How can a binder grip a surface where charged side chains, nonpolar groups and exposed backbone lie side by side? Burying nonpolar surface is generally favorable, but a polar group taken out of water needs a new partner. That is the problem posed by the helices and loops of our target, a helix-turn-helix protein from Gammaproteobacteria.

The target sequence is: MNNRVQFIEADGRRAFAVVPIDLWDQLSALAEELDDAALYRDAKAADDGVRIPGAVAFAIAAGTHPVKAWREYRGLTQDALIERVGISKPFLSQIETGKRRFGAATLRALADALGVTADDLL

The binder is a nanobody, which starts as: EVQLVESGGGVVQPGGSLRLSCVASRITIRDNLMAWYRQTPGNQRDWLATIADGDPPQYADSVKGRFTVSRDNAKNTVYLQMNSLRPEDTALYYCRDNYRGYWGQGTLVTVSS

In silico complex, binder last:
């Protein structure tokens, strides 16, 4: 029997839970992640009608480069994306870490491969 | 309709050189990400090299240092200079517009003694 969570009752109902600290840390991180994603989504929606997936919005708000955020949302490895776009893996890695700017043709090819607009990657 | 026409393939000995050309029509190569691929029988097409305005040329590890991609925007033509050719470079070589996905019909390169 897994009894990792204990409860404290008040008035015959569960009022409090006692959880192991490692489980609490995991739940708190997930809750914080959801709040950040919702906040970003609300701001983007107010900016006229294009919803950004919550996972992407959260990642970008946390500092992830938009290209990486969209690539991971699409479930693509760097190897899969570079094959579609025709760029080297070091070049994509430098883009995703913000160490290299890239031209308009590369921007368009990335946007097409990720199924987004060029503006979504800026 | 967009057309990409490759040329310059042929038979060459190991250590030799060839220059491939890709003439594009109804697209402007300057505005597009243009790439070279090659294919051997029974295998997928392998990316080799890419040229795009505003970015340095990109190369696959297998050809870096031996192949050079370049372009002539006035002729709407992309080139692949292939040096130090090896038997494993024997393949059908394709030019591609990697934004819109257009392919040429290919030009055959055979490297044999």
């Amino acid at each position: 029997m897994n009894n990792r969570v204990q409860f404290i009752e008040a008035d015959g109902r569960r009022a409090f839970a006692v959880v192991p600290i490692d489980l609490w840390d995991q739940l708190s991180a997930l809750a914080e992640e959801l709040d950040d994603a919702a906040l970003y989504r609300d701001a983007k929606a107010a900016d006229d009608g294009v919803r950004i997936p919550g996972a992407v919005a959260f990642a970008i708000a946390a500092g992830t480069h938009p290209v990486k955020a969209w690539r991971e949302y699409r479930g693509l490895t760097q190897d899969a994306l570079i094959e579609r776009v025709g760029i080297s893996k070091p070049f994509l890695s430098q883009i995703e870490t913000g160490k290299r700017r890239f031209g308009a043709a590369t921007l368009r090819a990335l946007a097409d491969a990720l199924g987004v607009t060029a503006d979504d990657l800026l | 309709e967009v057309q990409l026409v490759e040329s310059g393939g042929g038979v060459v000995q190991p250590g030799g050189s060839l220059r491939l050309s890709c003439v594009a029509s109804r697209i402007t190569i300057r505005d597009n990400l243009m790439a070279w691929y090659r294919q051997t029988p029974g295998n997928q097409r392998d990316w080799l090299a890419t040229i795009a305005d505003g970015d340095p040329p990109q190369y696959a590890d297998s050809v870096k240092g031996r192949f050079t991609v370049s372009r002539d925007n006035a002729k709407n033509t992309v080139y692949l200079q292939m040096n130090s050719l090896r038997p494993e470079d024997t393949a059908l070589y394709y030019c591609r517009d990697n934004y819109r996905g257009y392919w040429g019909q290919g030009t055959l390169v055979t490297v044999s003694s």

Residues are numbered sequentially along each chain, not by an antibody scheme. All structures and binding effects here are inferred by computation, and none has been measured. Each step makes a mutation in the template, meaning the best design so far.

What happens with L33M, in the binder's CDR1 loop, when the starting design has no reliable pose from which to read the contacts of Leu33? Predicted binding is about the same, and the template stays. The variant cannot be placed reliably either, though methionine is a plausible stand-in for leucine, being nonpolar and similar in size.

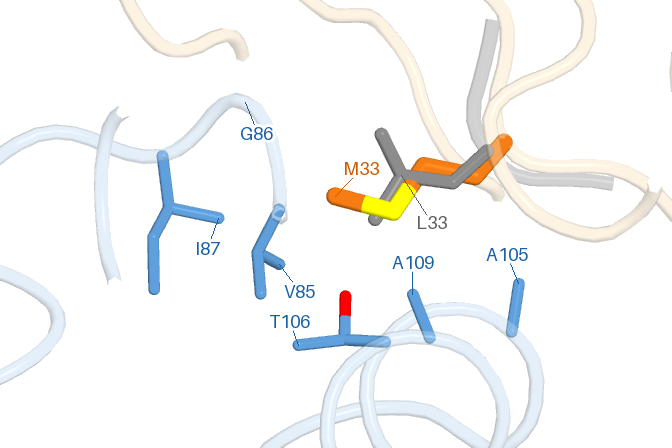
L33M is shown with the old side chain in gray, the new one in orange and target residues, including Val85, Ala105, Thr106 and Ala109, in blue. Only one of the repeated predictions is pictured each time, with dashes for its possible hydrogen bonds; some don't hold up in repeat predictions, and the text doesn't count them.

And what of L33V, which shortens the same leucine, its contacts still unknown? This variant is a poorer predicted binder and is set aside. With the pose still uncertain, contacts cannot explain the loss, although valine's shorter reach or its branching near the backbone may matter.

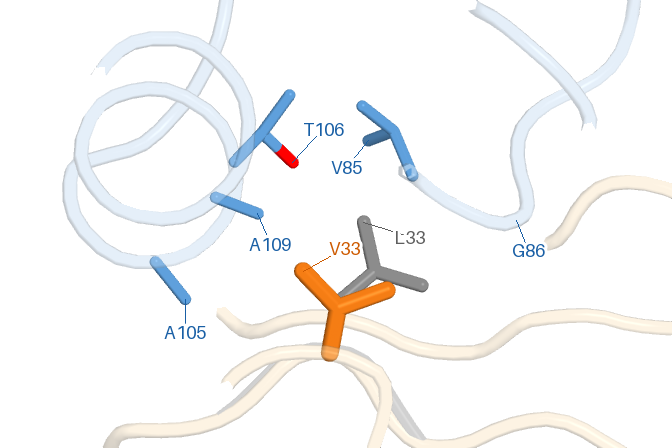
L33V is shown near target Val85, Ala105, Thr106 and Ala109, with the old binder laid onto the new pose.

What does Y99G do, removing a CDR3 tyrosine whose partners are likewise undefined? It is predicted to strengthen binding, and the variant becomes the template. The binder can now be placed, with Gly99 just grazing target Ala109 and Asp112. Such light contact suggests that the benefit comes from removing an obstructive ring or freeing the loop's backbone.

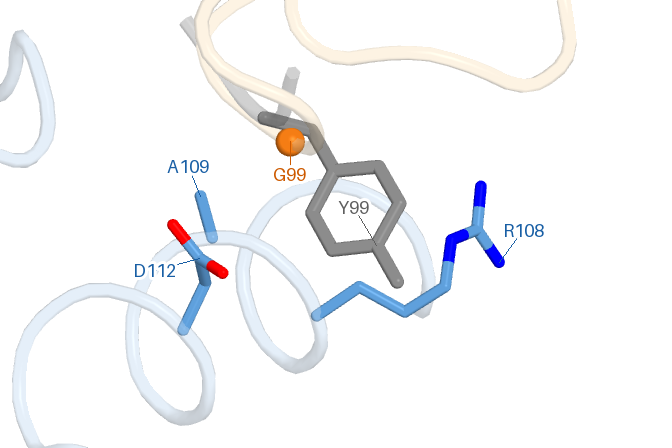
Y99G is shown beside target Arg108, Ala109 and Asp112.

In CDR1, binder Asn32 only brushes target Ala105 and Arg108, so what should we expect from N32D? The result is a large predicted gain, and Asp32 joins Gly99 in the template. The new carboxylate forms a salt bridge with target Arg108. Since asparagine and aspartate have nearly the same shape, the added charge is the likely cause.

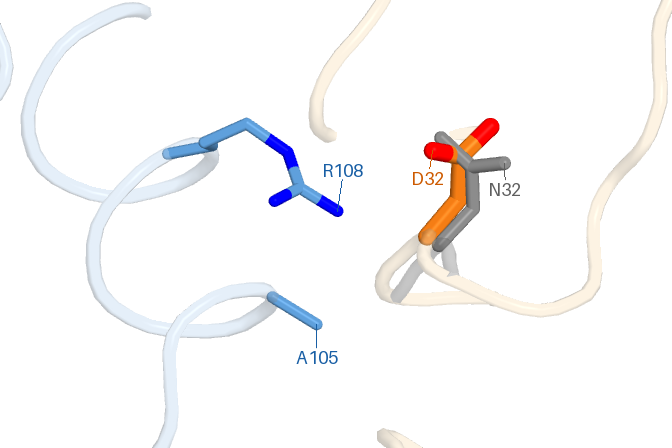
N32D is shown with target Ala105 and Arg108.

How does G99S fare, adding a small side chain where binder Gly99 skims target Ala109 and Asp112? It brings a predicted loss, so glycine stays. Ser99 makes only faint contact with target Ala105 and Arg108. With both tyrosine and serine behind glycine, this position may need minimal bulk or a backbone shape that glycine adopts easily.

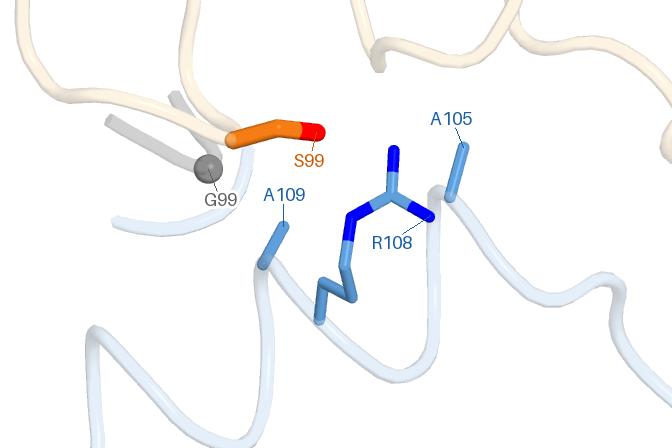
G99S is shown near target Ala105, Arg108 and Ala109.

Binder Asp31 in CDR1 hydrogen-bonds to target Arg108 through its own backbone. What follows from D31I? The variant is a far poorer predicted binder and is dropped. It no longer has a dependable pose. Isoleucine has the same backbone groups, so the side chain probably matters indirectly, by shaping the loop or supplying negative charge near the arginine.

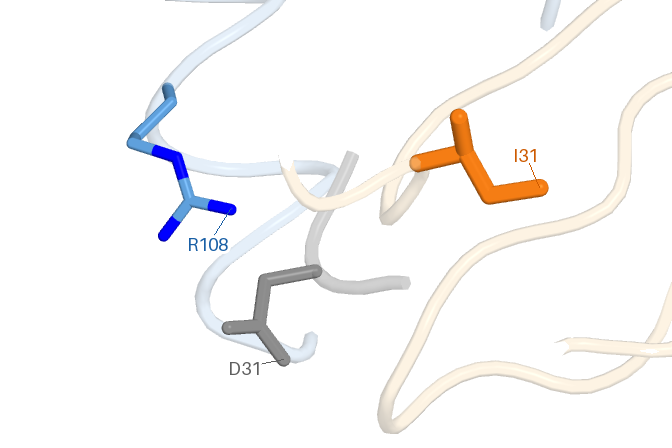
D31I is shown beside target Arg108, with the variant laid onto the earlier design's pose.

What about N98T in CDR3, where binder Asn98 rests against target Val85 and hydrogen-bonds to its backbone? Predicted binding hardly moves, and the template keeps asparagine. Thr98 preserves both interactions and also lies against target Ala109. Its hydroxyl seems to substitute for the amide, with no net benefit from the extra packing.

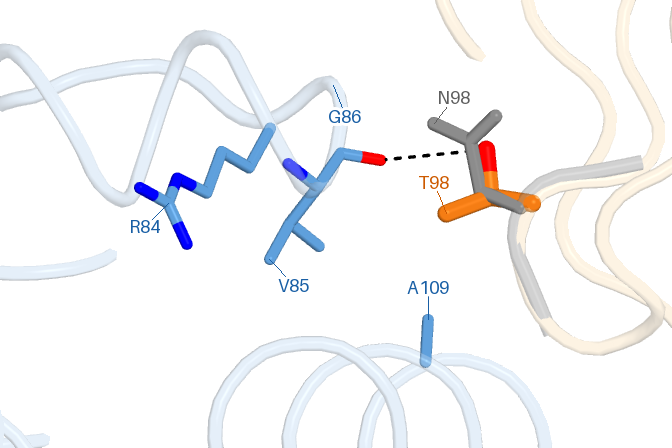
N98T is shown with target Arg84, Val85, Gly86 and Ala109.

Binder Asp32 is salt-bridged to target Arg108. How does the design respond to D32S? The mutation is predicted to weaken binding greatly, and aspartate stays. Ser32 merely grazes target Ala105 and Arg108, while binder Pro56 gains packing against target Phe91. That new contact apparently cannot make up for the missing charge pair.

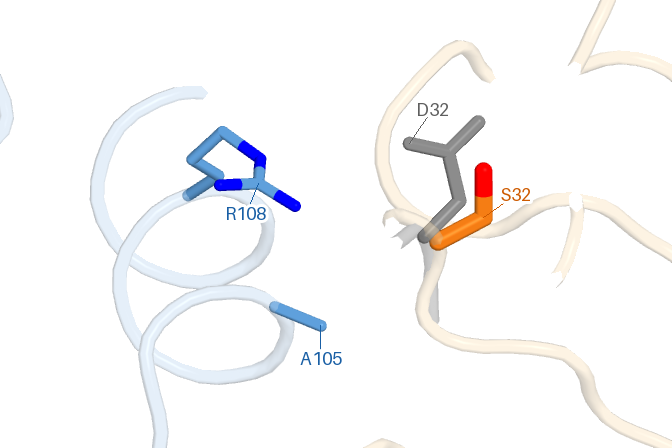
D32S is shown next to target Ala105 and Arg108.

What does N98S do to a binder whose Asn98 still touches target Val85 and bonds to its backbone? It yields a better predicted binder, which becomes the template. Ser98 keeps the hydrogen bond but gives up the packing. The contacts alone do not explain the gain; perhaps serine makes the bond with less crowding than asparagine or threonine.

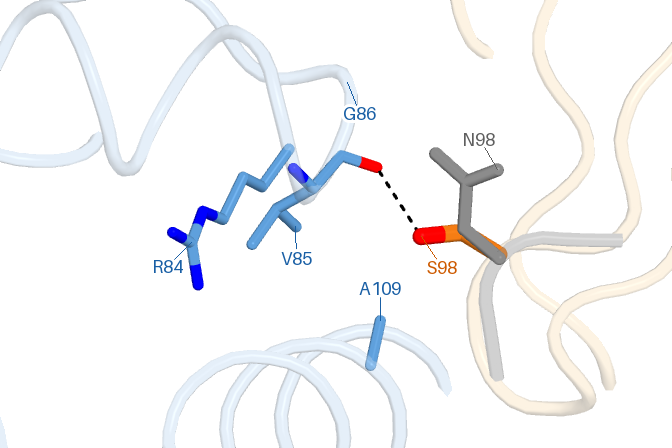
N98S is shown with target Arg84, Val85, Gly86 and Ala109.

With Ser98 next door, binder Gly99 lightly touches target Arg108, Ala109 and Asp112. What does G99S do in this setting? It is again a predicted loss, and glycine is retained. Ser99 now hydrogen-bonds to the backbone of target Ala105 and leans on Arg108. These added contacts may cost more in loop strain or crowding than they return.

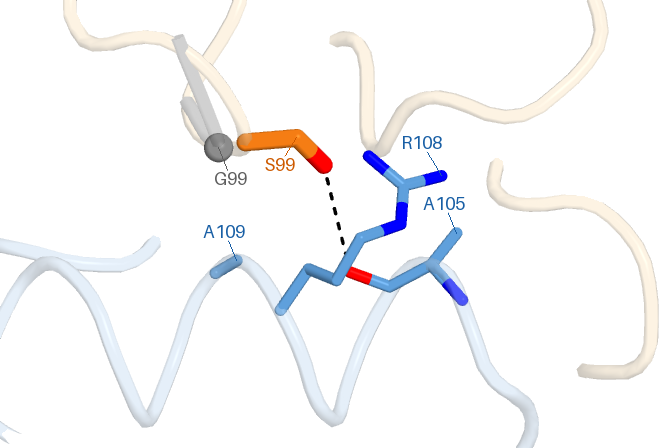
G99S is shown beside target Ala105, Arg108 and Ala109.

In CDR2, binder Thr50 hydrogen-bonds to the backbone of target Gly86. What is the effect of removing its methyl group with T50S? Predicted binding is essentially unchanged, and Thr50 remains. Ser50 makes the same bond, suggesting that the hydroxyl is the useful part.

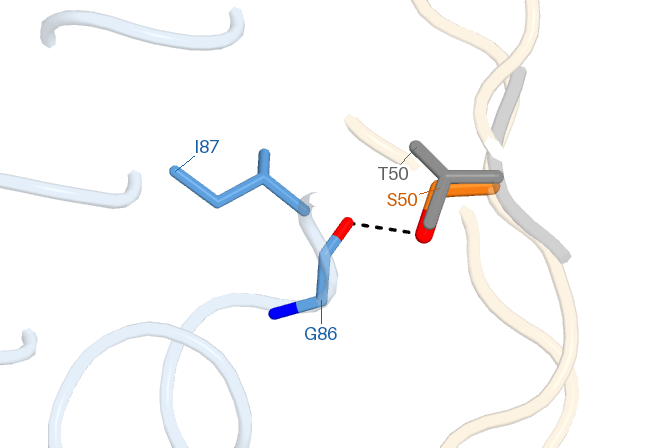
T50S is shown with target Gly86 and Ile87.

Binder Gln58, also in CDR2, lies against target Ile87 and Phe91 and hydrogen-bonds to the backbone and side chain of Ser88. What if Q58N shortens it by one carbon? A large predicted loss follows, so glutamine stays. Asn58 keeps the hydrogen bonds and packs against target Ile87 and Ser88, but no longer reaches Phe91. Glutamine's length probably lets it satisfy the serine while touching the aromatic ring.

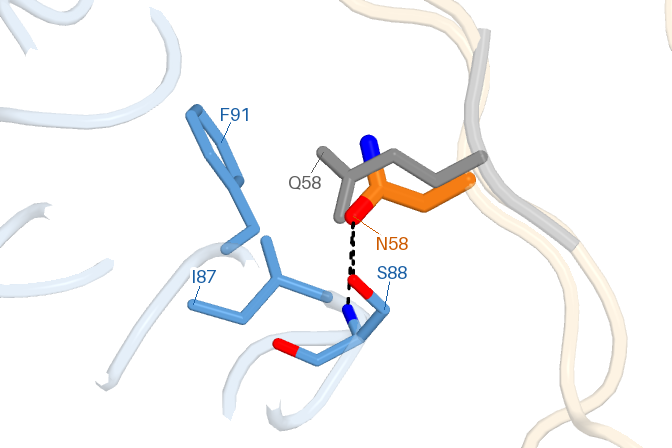
Q58N is shown among target Ile87, Ser88 and Phe91.

What comes of I29V, given that binder Ile29 in CDR1 has no consistent contact with the target? The step is neutral for predicted binding and is not carried forward. Val29 has no lasting contact either, and this conservative swap presumably leaves the loop much as it was.

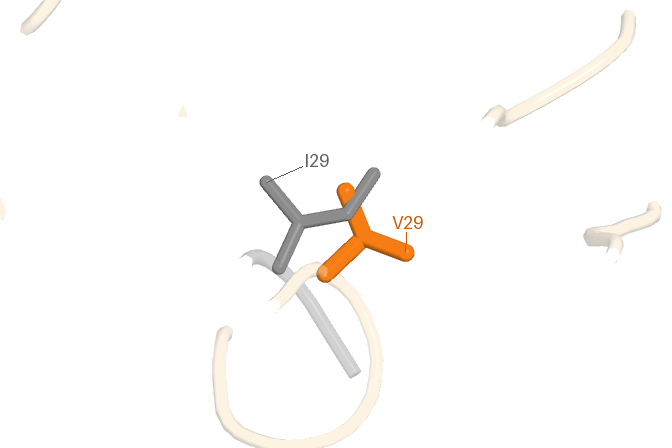
I29V is shown with no target residue close enough to draw.

Binder Arg96 in CDR3 hydrogen-bonds to the backbone of target Arg84. How does R96H compare? The two are about level in predicted binding, so the template keeps arginine. His96 only brushes target Arg84, which suggests that the lost bond contributes little or that something else offsets its loss.

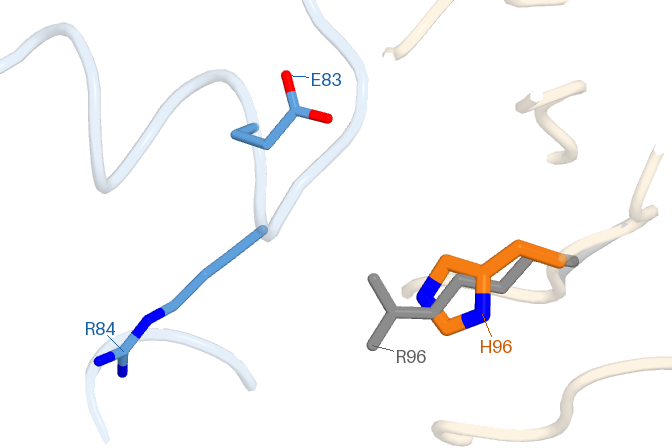
R96H is shown near target Glu83 and Arg84.

Binder Leu33 now sits against target Ala105, Thr106 and Ala109. What happens when L33R puts a long, charged side chain there? It is predicted to weaken binding sharply, and leucine stays. Arg33 hydrogen-bonds to target Thr106 and the backbone of Val85 and Gly86, and packs against Val85, Ala105 and Ala109, while binder Pro56 gains contact with target Phe91. But binder Asp31 and Asp32 lose their bonds to target Arg108, and binder Tyr37 loses its bond to the backbone of target Glu83. Accommodating the arginine seems to displace more valuable interactions.

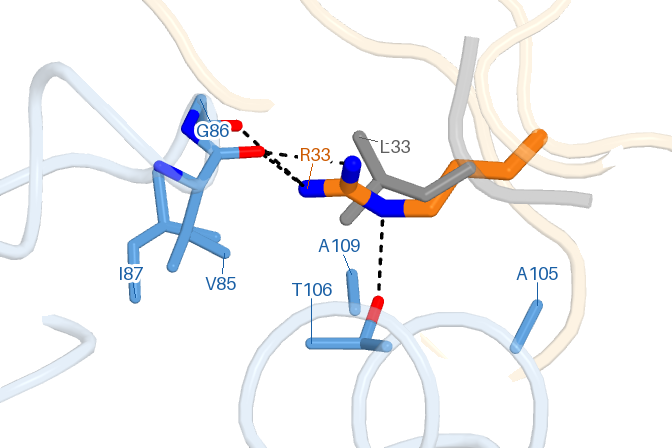
L33R is shown with target Val85, Gly86, Ile87, Ala105, Thr106 and Ala109.

Binder Pro56 in CDR2 makes only glancing contact with target Arg100. Where does P56N lead? It gives a much poorer predicted binder and is discarded. Asn56 grazes the same arginine, and binder Thr50 gains packing against target Gly86. However, binder Asp55 loses its packing against target Phe91 and Phe102 and its hydrogen bond to the backbone of Gly103. Proline's rigid ring probably holds its neighbor in position.

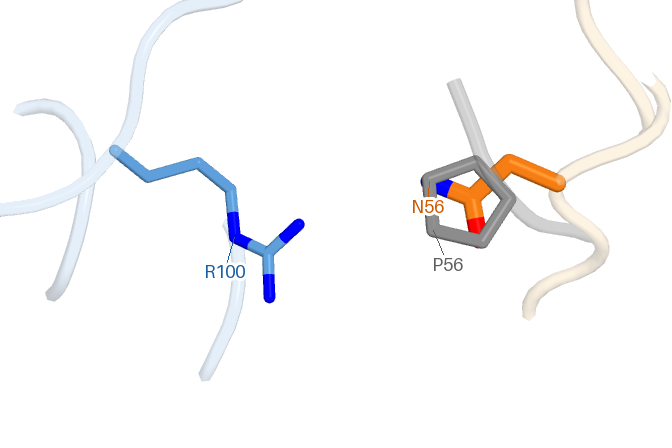
P56N is shown beside target Arg100.

What does D32S do now that the template carries Ser98, with binder Asp32 still paired with target Arg108? It is a predicted loss, less severe than before, and the template stands. Ser32 again has only slight contact with target Ala105 and Arg108, which points to the value of the salt bridge in both backgrounds.

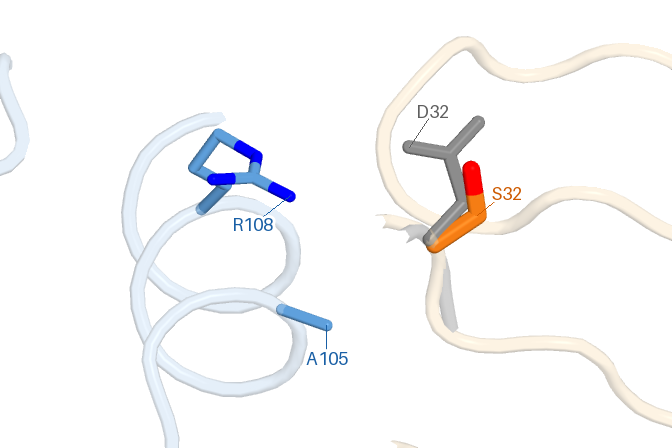
D32S is shown with target Ala105 and Arg108.

And what of D31Q, which places a neutral, polar side chain where the backbone of binder Asp31 bonds to target Arg108? It is predicted to weaken binding, so aspartate is kept. Gln31 retains the backbone bond, leaving the loss unexplained by contacts. As both glutamine and isoleucine fall short, aspartate's charge or its influence on loop shape is a reasonable inference.

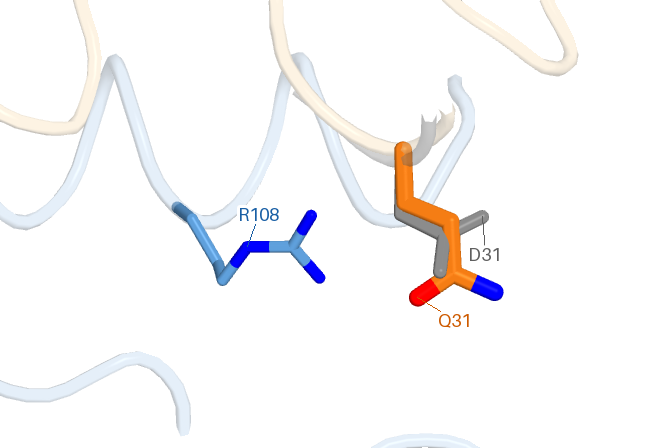
D31Q is shown next to target Arg108.

The best design overall is N32D+N98S+Y99G, a far better predicted binder than the start, with an interface modelled at moderate confidence. Its sequence is: EVQLVESGGGVVQPGGSLRLSCVASRITIRDDLMAWYRQTPGNQRDWLATIADGDPPQYADSVKGRFTVSRDNAKNTVYLQMNSLRPEDTALYYCRDSGRGYWGQGTLVTVSS

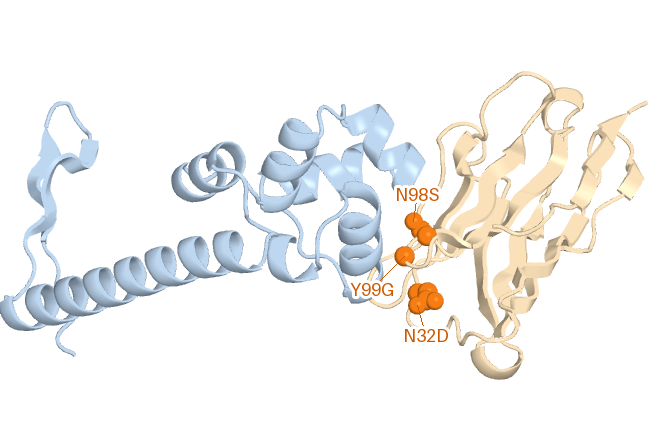
The final complex is shown with the target in pale blue, the binder in pale orange and the side chains changed by N32D+N98S+Y99G as orange spheres.

So what does this target want from a binder? At target Arg108, the predictions favor aspartate at binder position 32 for a salt bridge, and aspartate at 31, whose backbone bonds to the same arginine. Beside them, position 33 suits a nonpolar side chain of leucine's size against target Ala105, Thr106 and Ala109. In CDR2 they favor Gln58, long enough to reach both target Ser88 and Phe91, and Pro56, which appears to hold binder Asp55 against target Phe91, Phe102 and Gly103.

The target's exposed backbone from Glu83 to Gly86 takes hydrogen bonds from small hydroxyl side chains, with serine preferred at binder position 98 and either threonine or serine at 50. The binder's framework residues Tyr37 and Trp47 also bond to this stretch in the model, though no step tests them. Glycine is favored at binder position 99, while 29 and 96 tolerate the replacements tried.

The predictions argue against removing either of those CDR1 aspartates, putting valine or arginine at 33, shortening Gln58, swapping Pro56 for asparagine or adding a side chain at 99. They favor preserving the arrangement of the whole interface over adding contacts at any single residue.